# Side-chain replacements in a minibinder against a Rhodobacterales DUF6314 protein

Target, a DUF6314 domain-containing protein from Rhodobacterales: MTWPETLEINDFLGGWHLSRVIDDRYAGQRGTLEGAAEITRDGSRYIYREQGTLSLGGQVMQAARQYLWHPLPGGVDVRFEDGRRFHRIDLSGATTGDTHACSPDMYRVNYDFAGWPEWRALWRVGGPRKDYEMVTVYRR

Starting minibinder, 65 residues: MSEIEELKELLKSLKDYANRFKVYRDKNGKIVVEVSLVDDDEPEVERALAEWVRKNGKRLTLRFI

The predicted pose of the binder on its target:
């Protein structure tokens, strides 16, 4: 299997189907999100939007989230909607990782682009009242 | 109290997890909860809202801002 050697932020533009599994070990619950993400250009930056049906504890809600994506050489600087730093996506390899500390919690993410255009994000989050993993699979 | 007022009180009780919130009905009458989180992600908010949905049998939309 060959992955793209030169992924760039523009390769992500457009719509994606997403499936997410949330394994919340602190609460002893499993959740899922089924929906869509879209990355669009907004001047010198990009907007990541996602929305879908969140299933948690036997209940469903619509859930939506937005991040700002700023281009970097070989990567993406991901920020919250209010501009606070979140993490970086390294596009220089088929699998990459970053950590984000928000004391007392630690957020670890791994991206996997080896099956492009299918790509994955694995989040592992730990803290005094947090212990969960999320796997998100994006497809187009 | 109304559903909007109940949700506002619930979110006030979660002030350790949410900086700001809005609760309103959109133009289609759907209840929307917008929250700005204290931490980067606060599963306690999602769990509390899911429990509210269970108790009330109502639909809502959760937006992280």
């Amino acid at each position: 299997m060959t992955w793209p050697e030169t992924l760039e932020i523009n390769d992500f533009l457009g719509g994606w189907h997403l499936s997410r599994v949330i394994d919340d070990r602190y609460a002893g619950q499993r959740g899922t999100l089924e929906g869509a993400a879209e990355i669009t250009r907004d001047g010198s930056r990009y907007i990541y939007r996602e929305q879908g049906t969140l299933s948690l504890g036997g209940q469903v809600m619509q859930a939506a989230r937005q991040y700002l994506w700023h281009p970097l050489p070989g990567g993406v600087d991901v920020r919250f909607e209010d501009g606070r730093r979140f993490h970086r996506i390294d596009l220089s390899g088929a699998t990459t990782g970053d950590t984000h500390a928000c004391s007392p919690d630690m957020y670890r993410v791994n991206y996997d682009f080896a099956g492009w255009p299918e790509w994955r994000a694995l989040w592992r989050v730990g803290g005094p009242r947090k212990d969960y993993e999320m796997v998100t699979v994006y497809r187009r | 109290m109304s559903e909007i007022e109940e949700l506002k009180e619930l979110l006030k009780s979660l002030k350790d997890y949410a900086n700001r919130f809005k609760v309103y009905r959109d133009k289609n009458g759907k209840i929307v909860v917008e929250v700005s989180l204290v931490d980067d992600d606060e599963p306690e908010v999602e769990r509390a809202l899911a429990e509210w949905v269970r108790k009330n049998g109502k639909r809502l939309t959760l937006r992280f801002i």

The site lay mostly on the target's strands. The binder's third strand paired with the backbone of target Gln62 and Ala64, while its second helix lay against target Asp24, Leu54, Gln59 and Met61. An acidic binder loop, Asp39 to Asp41, reached among target Arg65, Arg84, Tyr107, Lys130 and Tyr132.

All structures and outcomes reflect computational predictions, not laboratory measurements. Each variant was made from the incumbent, the best design so far, and compared with it.

## Variant 1: Ile41 and Asn61

With isoleucine in place of Asp41 and asparagine in place of Thr61, the binder showed a predicted loss in affinity. In the loop, Ile41 packed against target Trp123 and Met134 but gave up the salt bridge to target Arg65. On the third strand, Asn61 only grazed target Gln62. The nonpolar contacts apparently did not repay these losses.

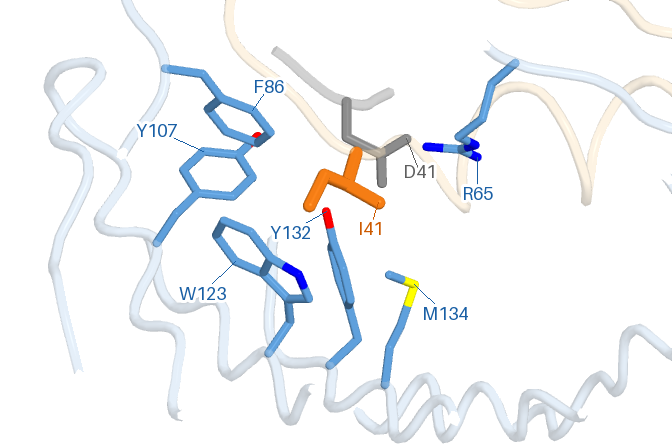
Isoleucine (orange) in place of Asp41 (gray), with target residues including Arg65, Trp123 and Met134 (blue). Each close-up shows one of several predicted models, with close polar atoms joined by dashes; only those that persist from model to model count as bonds in the text.

## Variant 2: Glu17 and Tyr41

The binder bearing glutamate in place of Tyr17 and tyrosine in place of Asp41 was predicted to underperform the incumbent. On the first helix, Glu17 lost steady contact with target Arg129 despite its complementary charge. Tyr41 merely brushed target Lys130, reproducing none of the aspartate's polar bonds.

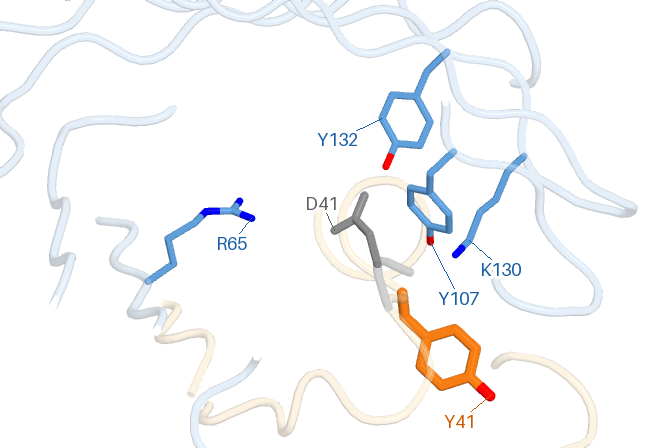
Tyrosine in place of Asp41, with target Arg65, Tyr107, Lys130 and Tyr132.

## Variant 3: Tyr39 and Ile41

Tyrosine in place of Asp39 and isoleucine in place of Asp41 were evaluated, and the result was a looser predicted binder. Tyr39 rested against target Tyr107, and Ile41 against target Arg65 and Met134. The aspartates' salt bridges to target Lys130 and Arg65 disappeared, suggesting that charge mattered more here than added packing.

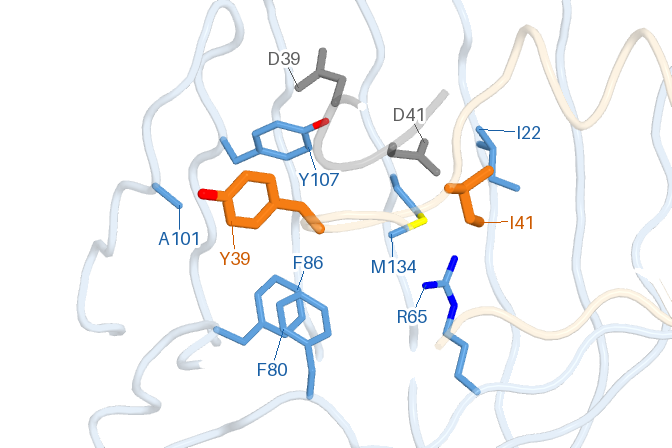
Binder replacements Tyr39 and Ile41, with the old binder superimposed on the new pose, beside target Arg65, Tyr107 and Met134.

## Variant 4: Met39 and Tyr41

With methionine in place of Asp39 and tyrosine in place of Asp41, computed affinity fell. Met39 lay against target His100, Cys102 and Tyr107, and Tyr41 against target Trp123, Tyr132 and Met134. Binder Asp40 took over the salt bridge to target Arg65 but lost its hydrogen bond to target His100. Again, extra bulk seemed a poor substitute for carboxylates.

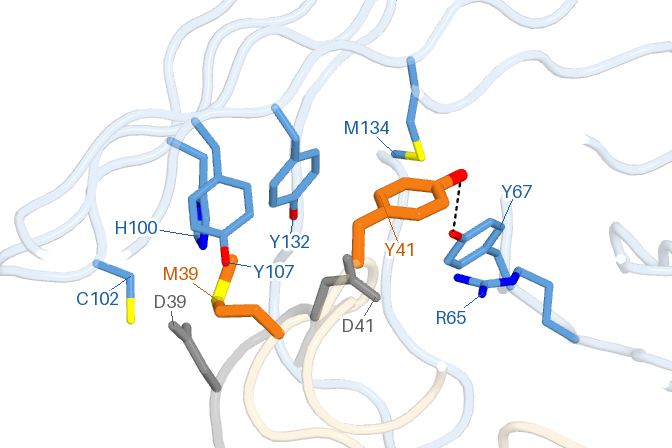
Binder replacements Met39 and Tyr41, with target His100, Cys102, Tyr107 and Tyr132.

## Variant 5: His60, Asn61 and Lys64

The binder bearing histidine in place of Leu60, asparagine in place of Thr61 and lysine in place of Phe64 fell far short of the incumbent in the prediction. The original strand residues had packed against target Met61, Gln62 and Arg65. Greater polarity may have undermined that packing, but the variant could not be placed reliably enough to tell.

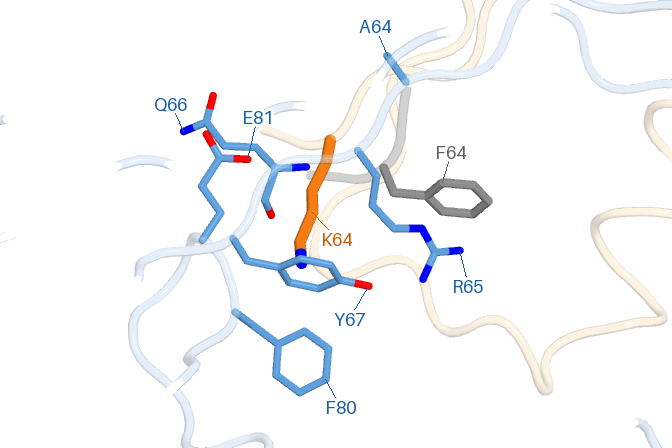
Lysine in place of Phe64, superimposed on the earlier pose, with target Ala64, Arg65 and Gln66.

## Variant 6: Phe17 and Asn41

Phenylalanine in place of Tyr17 and asparagine in place of Asp41 gave a looser predicted binder. Lacking the hydroxyl, Phe17 no longer held target Arg129. Asn41 kept aspartate's size but lost the salt bridge to target Arg65, consistent with a need for charge, although position 41 was never changed alone.

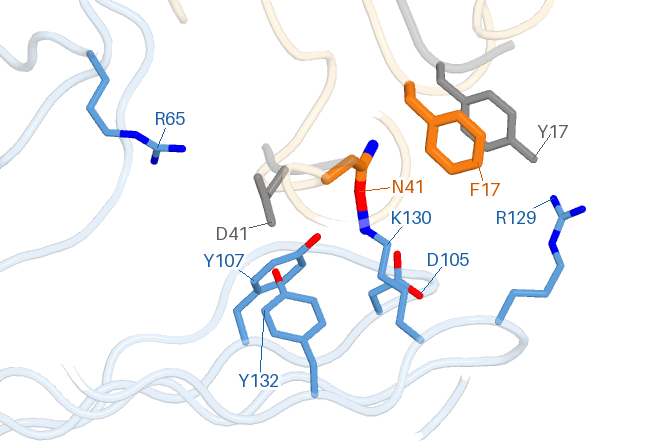
Binder replacements Phe17 and Asn41, with target Arg65, Tyr107 and Arg129.

## Variant 7: Tyr60 and Leu61

With tyrosine in place of Leu60 and leucine in place of Thr61, the binder showed a large predicted loss in affinity. The original pair had contacted target Met61 and Gln62. Larger side chains may have disturbed the strand pairing, but no dependable pose emerged to show this.

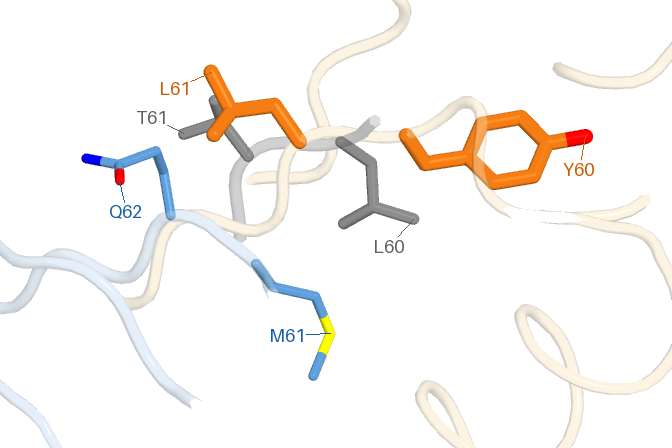
Binder replacements Tyr60 and Leu61, with target Met61 and Gln62.

## Variant 8: Asn40, Tyr41 and Ala60

The binder bearing asparagine in place of Asp40, tyrosine in place of Asp41 and alanine in place of Leu60 was predicted to underperform the incumbent by a wide margin. These replacements removed the charges paired with target Arg84 and Arg65 and shortened a side chain resting on target Met61. The pose was uncertain, leaving their separate effects unresolved.

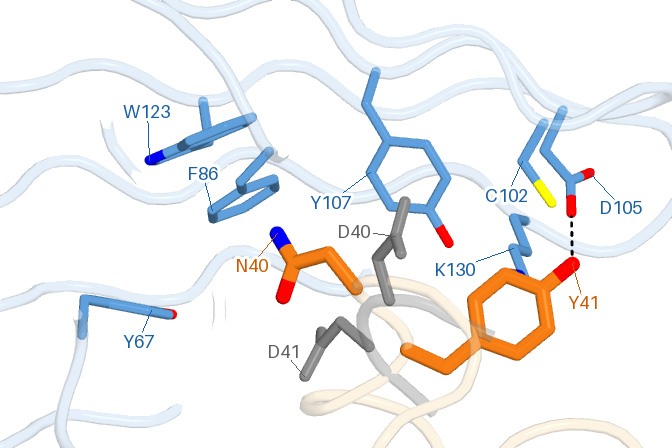
Binder replacements Asn40 and Tyr41, with target Phe86, Tyr107 and Lys130.

## Variant 9: Phe46 and Ala47

Phenylalanine in place of Glu46 and alanine in place of Arg47 were evaluated, and modelled binding was far looser. On the second helix, Glu46 had touched target Leu54, while Arg47 had contacted target Ala27 and formed a salt bridge with target Asp24. Losing that bridge was a plausible cause, though the variant's placement was unreliable.

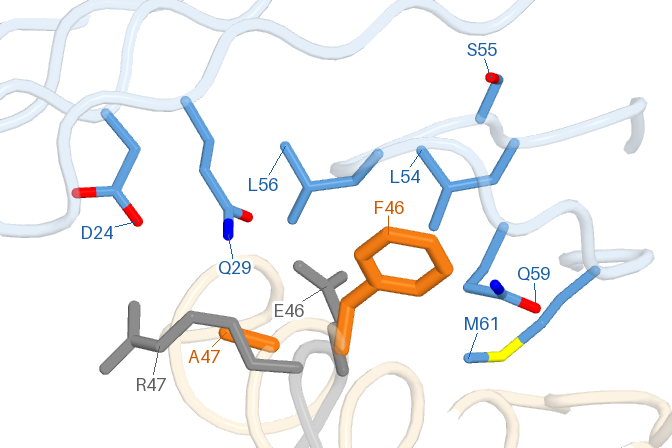
Binder replacements Phe46 and Ala47, with target Asp24, Gln29 and Leu54.

## Variant 10: Asn40 and Val62

With asparagine in place of Asp40 and valine in place of Leu62, the binder gained predicted affinity and displaced the starting design as incumbent. Asn40 gave up the salt bridge to target Arg84, but packed against target Phe86 and made a backbone hydrogen bond to target Tyr132. Val62, whose branched shape suits strands, preserved the backbone pairing and added contact with target Ala63. Either replacement could have produced the gain.

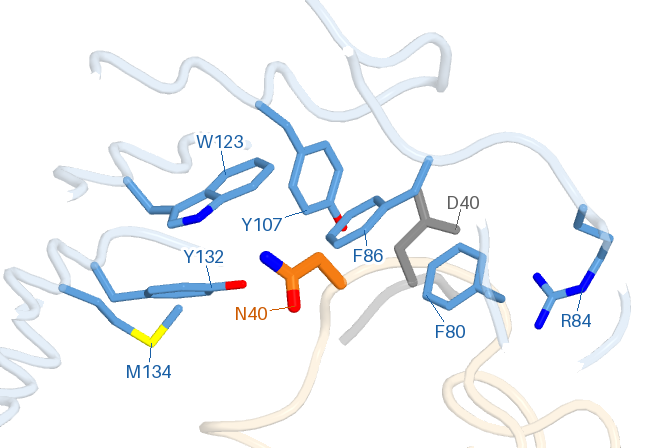
Asparagine in place of Asp40, with target Arg84, Phe86, Tyr107 and Tyr132.

## Variant 11: Arg36 and Asp40

The binder bearing arginine in place of Ser36 and aspartate in place of Asn40 was predicted to perform about like the incumbent, which was retained. On the second strand, Ser36 had grazed target Asp82 and Arg84, whereas Arg36 found no stable partner. Asp40 recovered its bonds to target Arg84 and His100. Parity hinted that binder Val62 had contributed to the preceding gain, although Arg36 clouded the comparison.

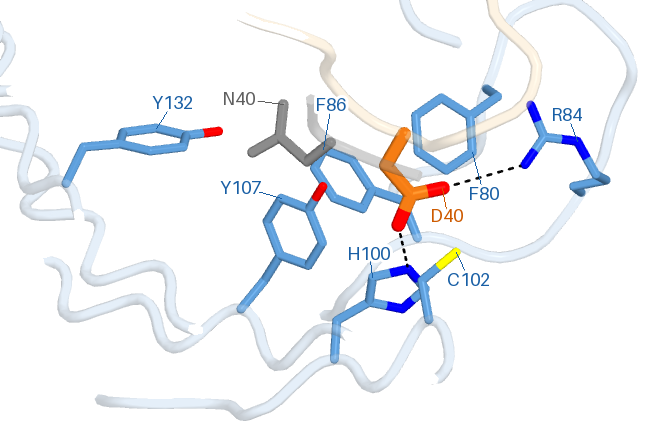
Aspartate in place of Asn40, with target Phe80, Arg84, His100 and Cys102.

## Variant 12: Leu42 and Ile49

Leucine in place of Glu42 and isoleucine in place of Leu49 yielded a looser predicted binder. Both lay on the second helix. Ile49 still touched target Met61, whereas Leu42 could only pack against target Arg65, where glutamate had formed a salt bridge. The missing charge pair was the likelier explanation.

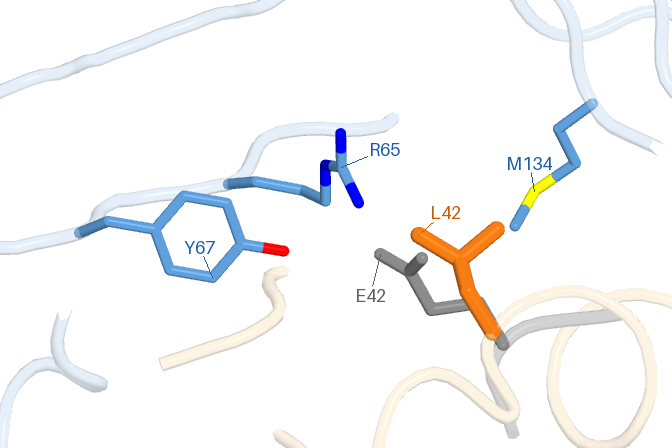
Leucine in place of Glu42, with target Arg65, Tyr67 and Met134.

## Variant 13: Arg30 and Leu43

With arginine in place of Lys30 and leucine in place of Pro43, computed affinity rose, and both replacements were carried forward. Pro43, early in the second helix, had touched target Ile22 and Tyr132. Leucine kept those contacts and also reached target Asp24, Leu56 and Met134. Since Arg30, on the second strand, made no lasting contact, better filling of this largely nonpolar patch was the probable, though unisolated, cause.

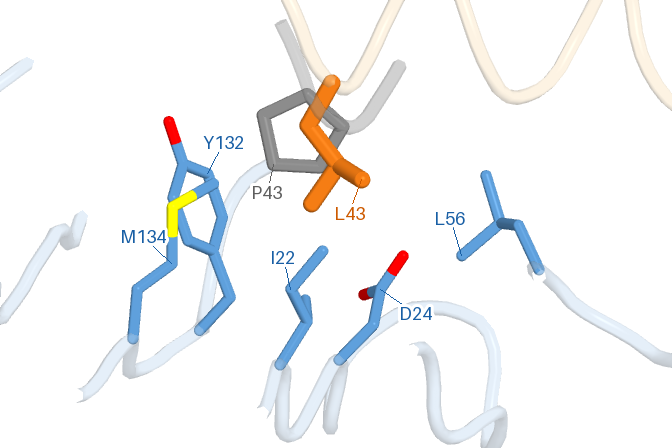
Leucine in place of Pro43, with target Ile22, Asp24, Leu56, Tyr132 and Met134.

## Variant 14: Glu16, Ile53 and Val60

The binder bearing glutamate in place of Asp16, isoleucine in place of Val53 and valine in place of Leu60 outperformed the incumbent in the prediction and succeeded it. On the first helix, the longer Glu16 reached target Arg129 to form a new salt bridge. On the second, Ile53 packed against target Gln59 and Met61, where valine had made little contact. Binder Val60 lost contact with target Met61 but stayed paired with target Gln62. The three contributions could not be separated.

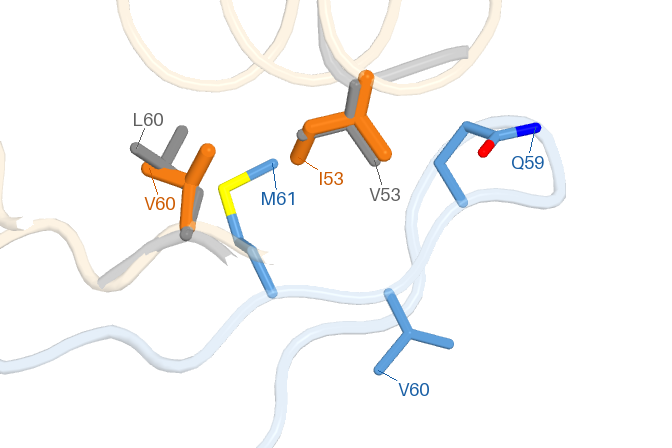
Binder replacements Ile53 and Val60, with target Gln59, Val60 and Met61.

## Variant 15: Asp40 and Lys54

Aspartate in place of Asn40 and lysine in place of Arg54 were evaluated, and predicted binding was looser. Lys54 preserved the helix contact with target Gln59. Asp40 left target Phe86 and sat near target Asp105, this time without a salt bridge to target Arg84. Uncompensated repulsion might explain why aspartate was less well tolerated than in variant 11.

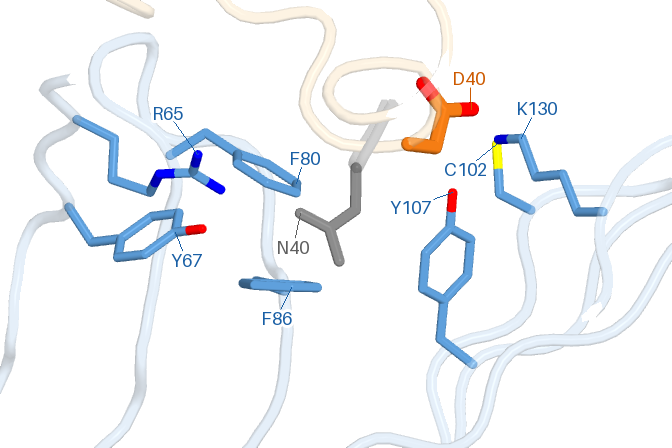
Aspartate in place of Asn40, with target Phe86, Tyr107 and Lys130.

## Variant 16: Gln61, Tyr63 and Asp64

With glutamine in place of Thr61, tyrosine in place of Arg63 and aspartate in place of Phe64, predicted affinity dropped sharply. Gln61 still touched target Gln62, and Tyr63 gained packing against target Ala64. However, Asp64 lost the backbone pairing with target Gln66, and binder Val62 lost contact with target Ala63. Aspartate, a poor strand former, may have frayed this edge.

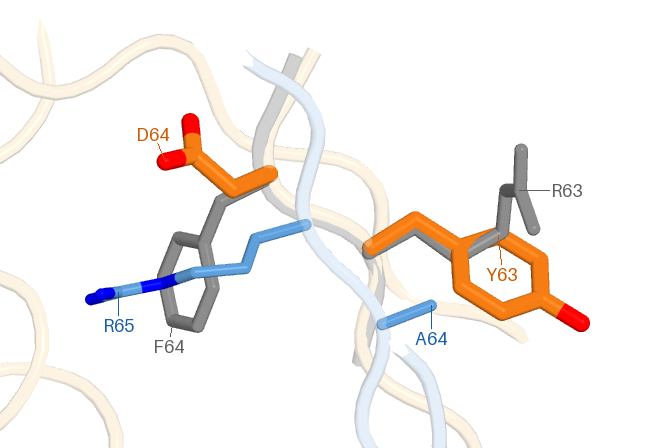
Binder replacements Tyr63 and Asp64, with target Ala64 and Arg65.

## Variant 17: Asp40, Asp42 and Ile63

The binder bearing aspartate in place of Asn40, aspartate in place of Glu42 and isoleucine in place of Arg63 was predicted to underperform the incumbent. Asp40 lost a backbone hydrogen bond to target Tyr107, while Ile63 packed against target Ala64. The shorter Asp42 left target Arg65 and Tyr67 for target Lys130, and binder Asp41 switched from target Lys130 to Arg65. This exchange of partners may have fitted less well.

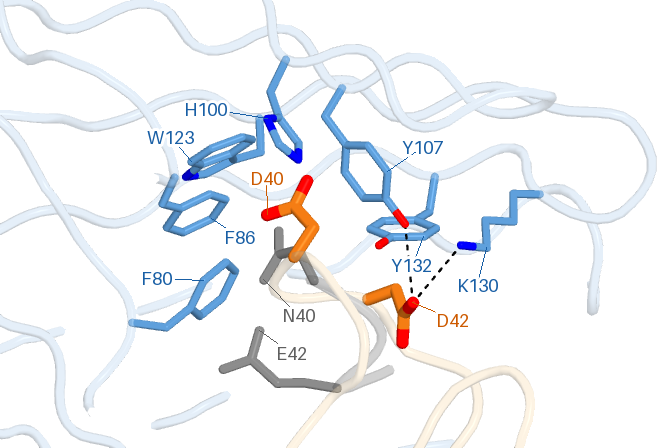
Binder replacements Asp40 and Asp42, with target Phe86, Tyr107 and Lys130.

## The resulting design

Variant 14 was the best overall and was predicted to bind far better than the starting design. It carried the replacements Glu16, Arg30, Asn40, Leu43, Ile53, Val60 and Val62.

Its sequence: MSEIEELKELLKSLKEYANRFKVYRDKNGRIVVEVSLVDNDELEVERALAEWIRKNGKRVTVRFI

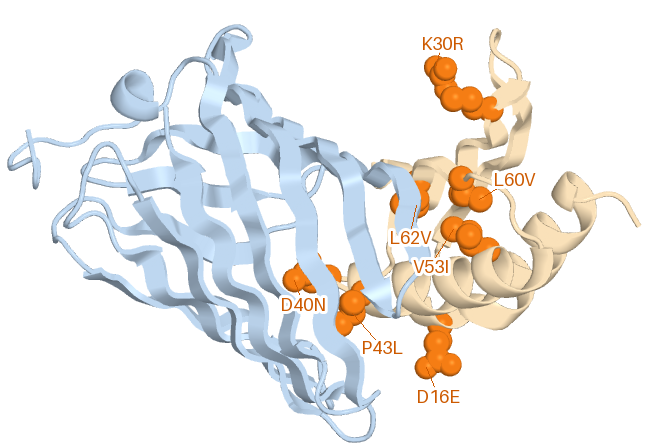
The final complex, with the target pale blue, the binder pale orange and side chains differing from the start as orange spheres.

## What the predictions favored

Because every variant combined replacements, preferences at single positions remained inferences. The predictions favored a binder strand paired with target Gln62, Ala64 and Gln66 and built from strand-forming residues: valine at 60 and 62, threonine at 61 and phenylalanine at 64. Variants with histidine, tyrosine or alanine at 60, or a charged residue at 64, fared far worse.

On the binder's helices, they favored leucine at 43 against the patch around target Ile22 and Met134, and isoleucine at 53 against target Met61. Binder Glu16, Glu42 and Arg47 supplied charges long enough to reach target Arg129, Arg65 and Asp24, respectively. Variants that shortened or neutralized binder Glu42, or replaced Glu46 and Arg47 together, lost ground.

In the binder's loop, they favored aspartate at 39 and 41, with asparagine at 40, where aspartate at best gave parity. Bulky, uncharged residues at 39 and 41 were best avoided, since predicted affinity fell even when they added packing.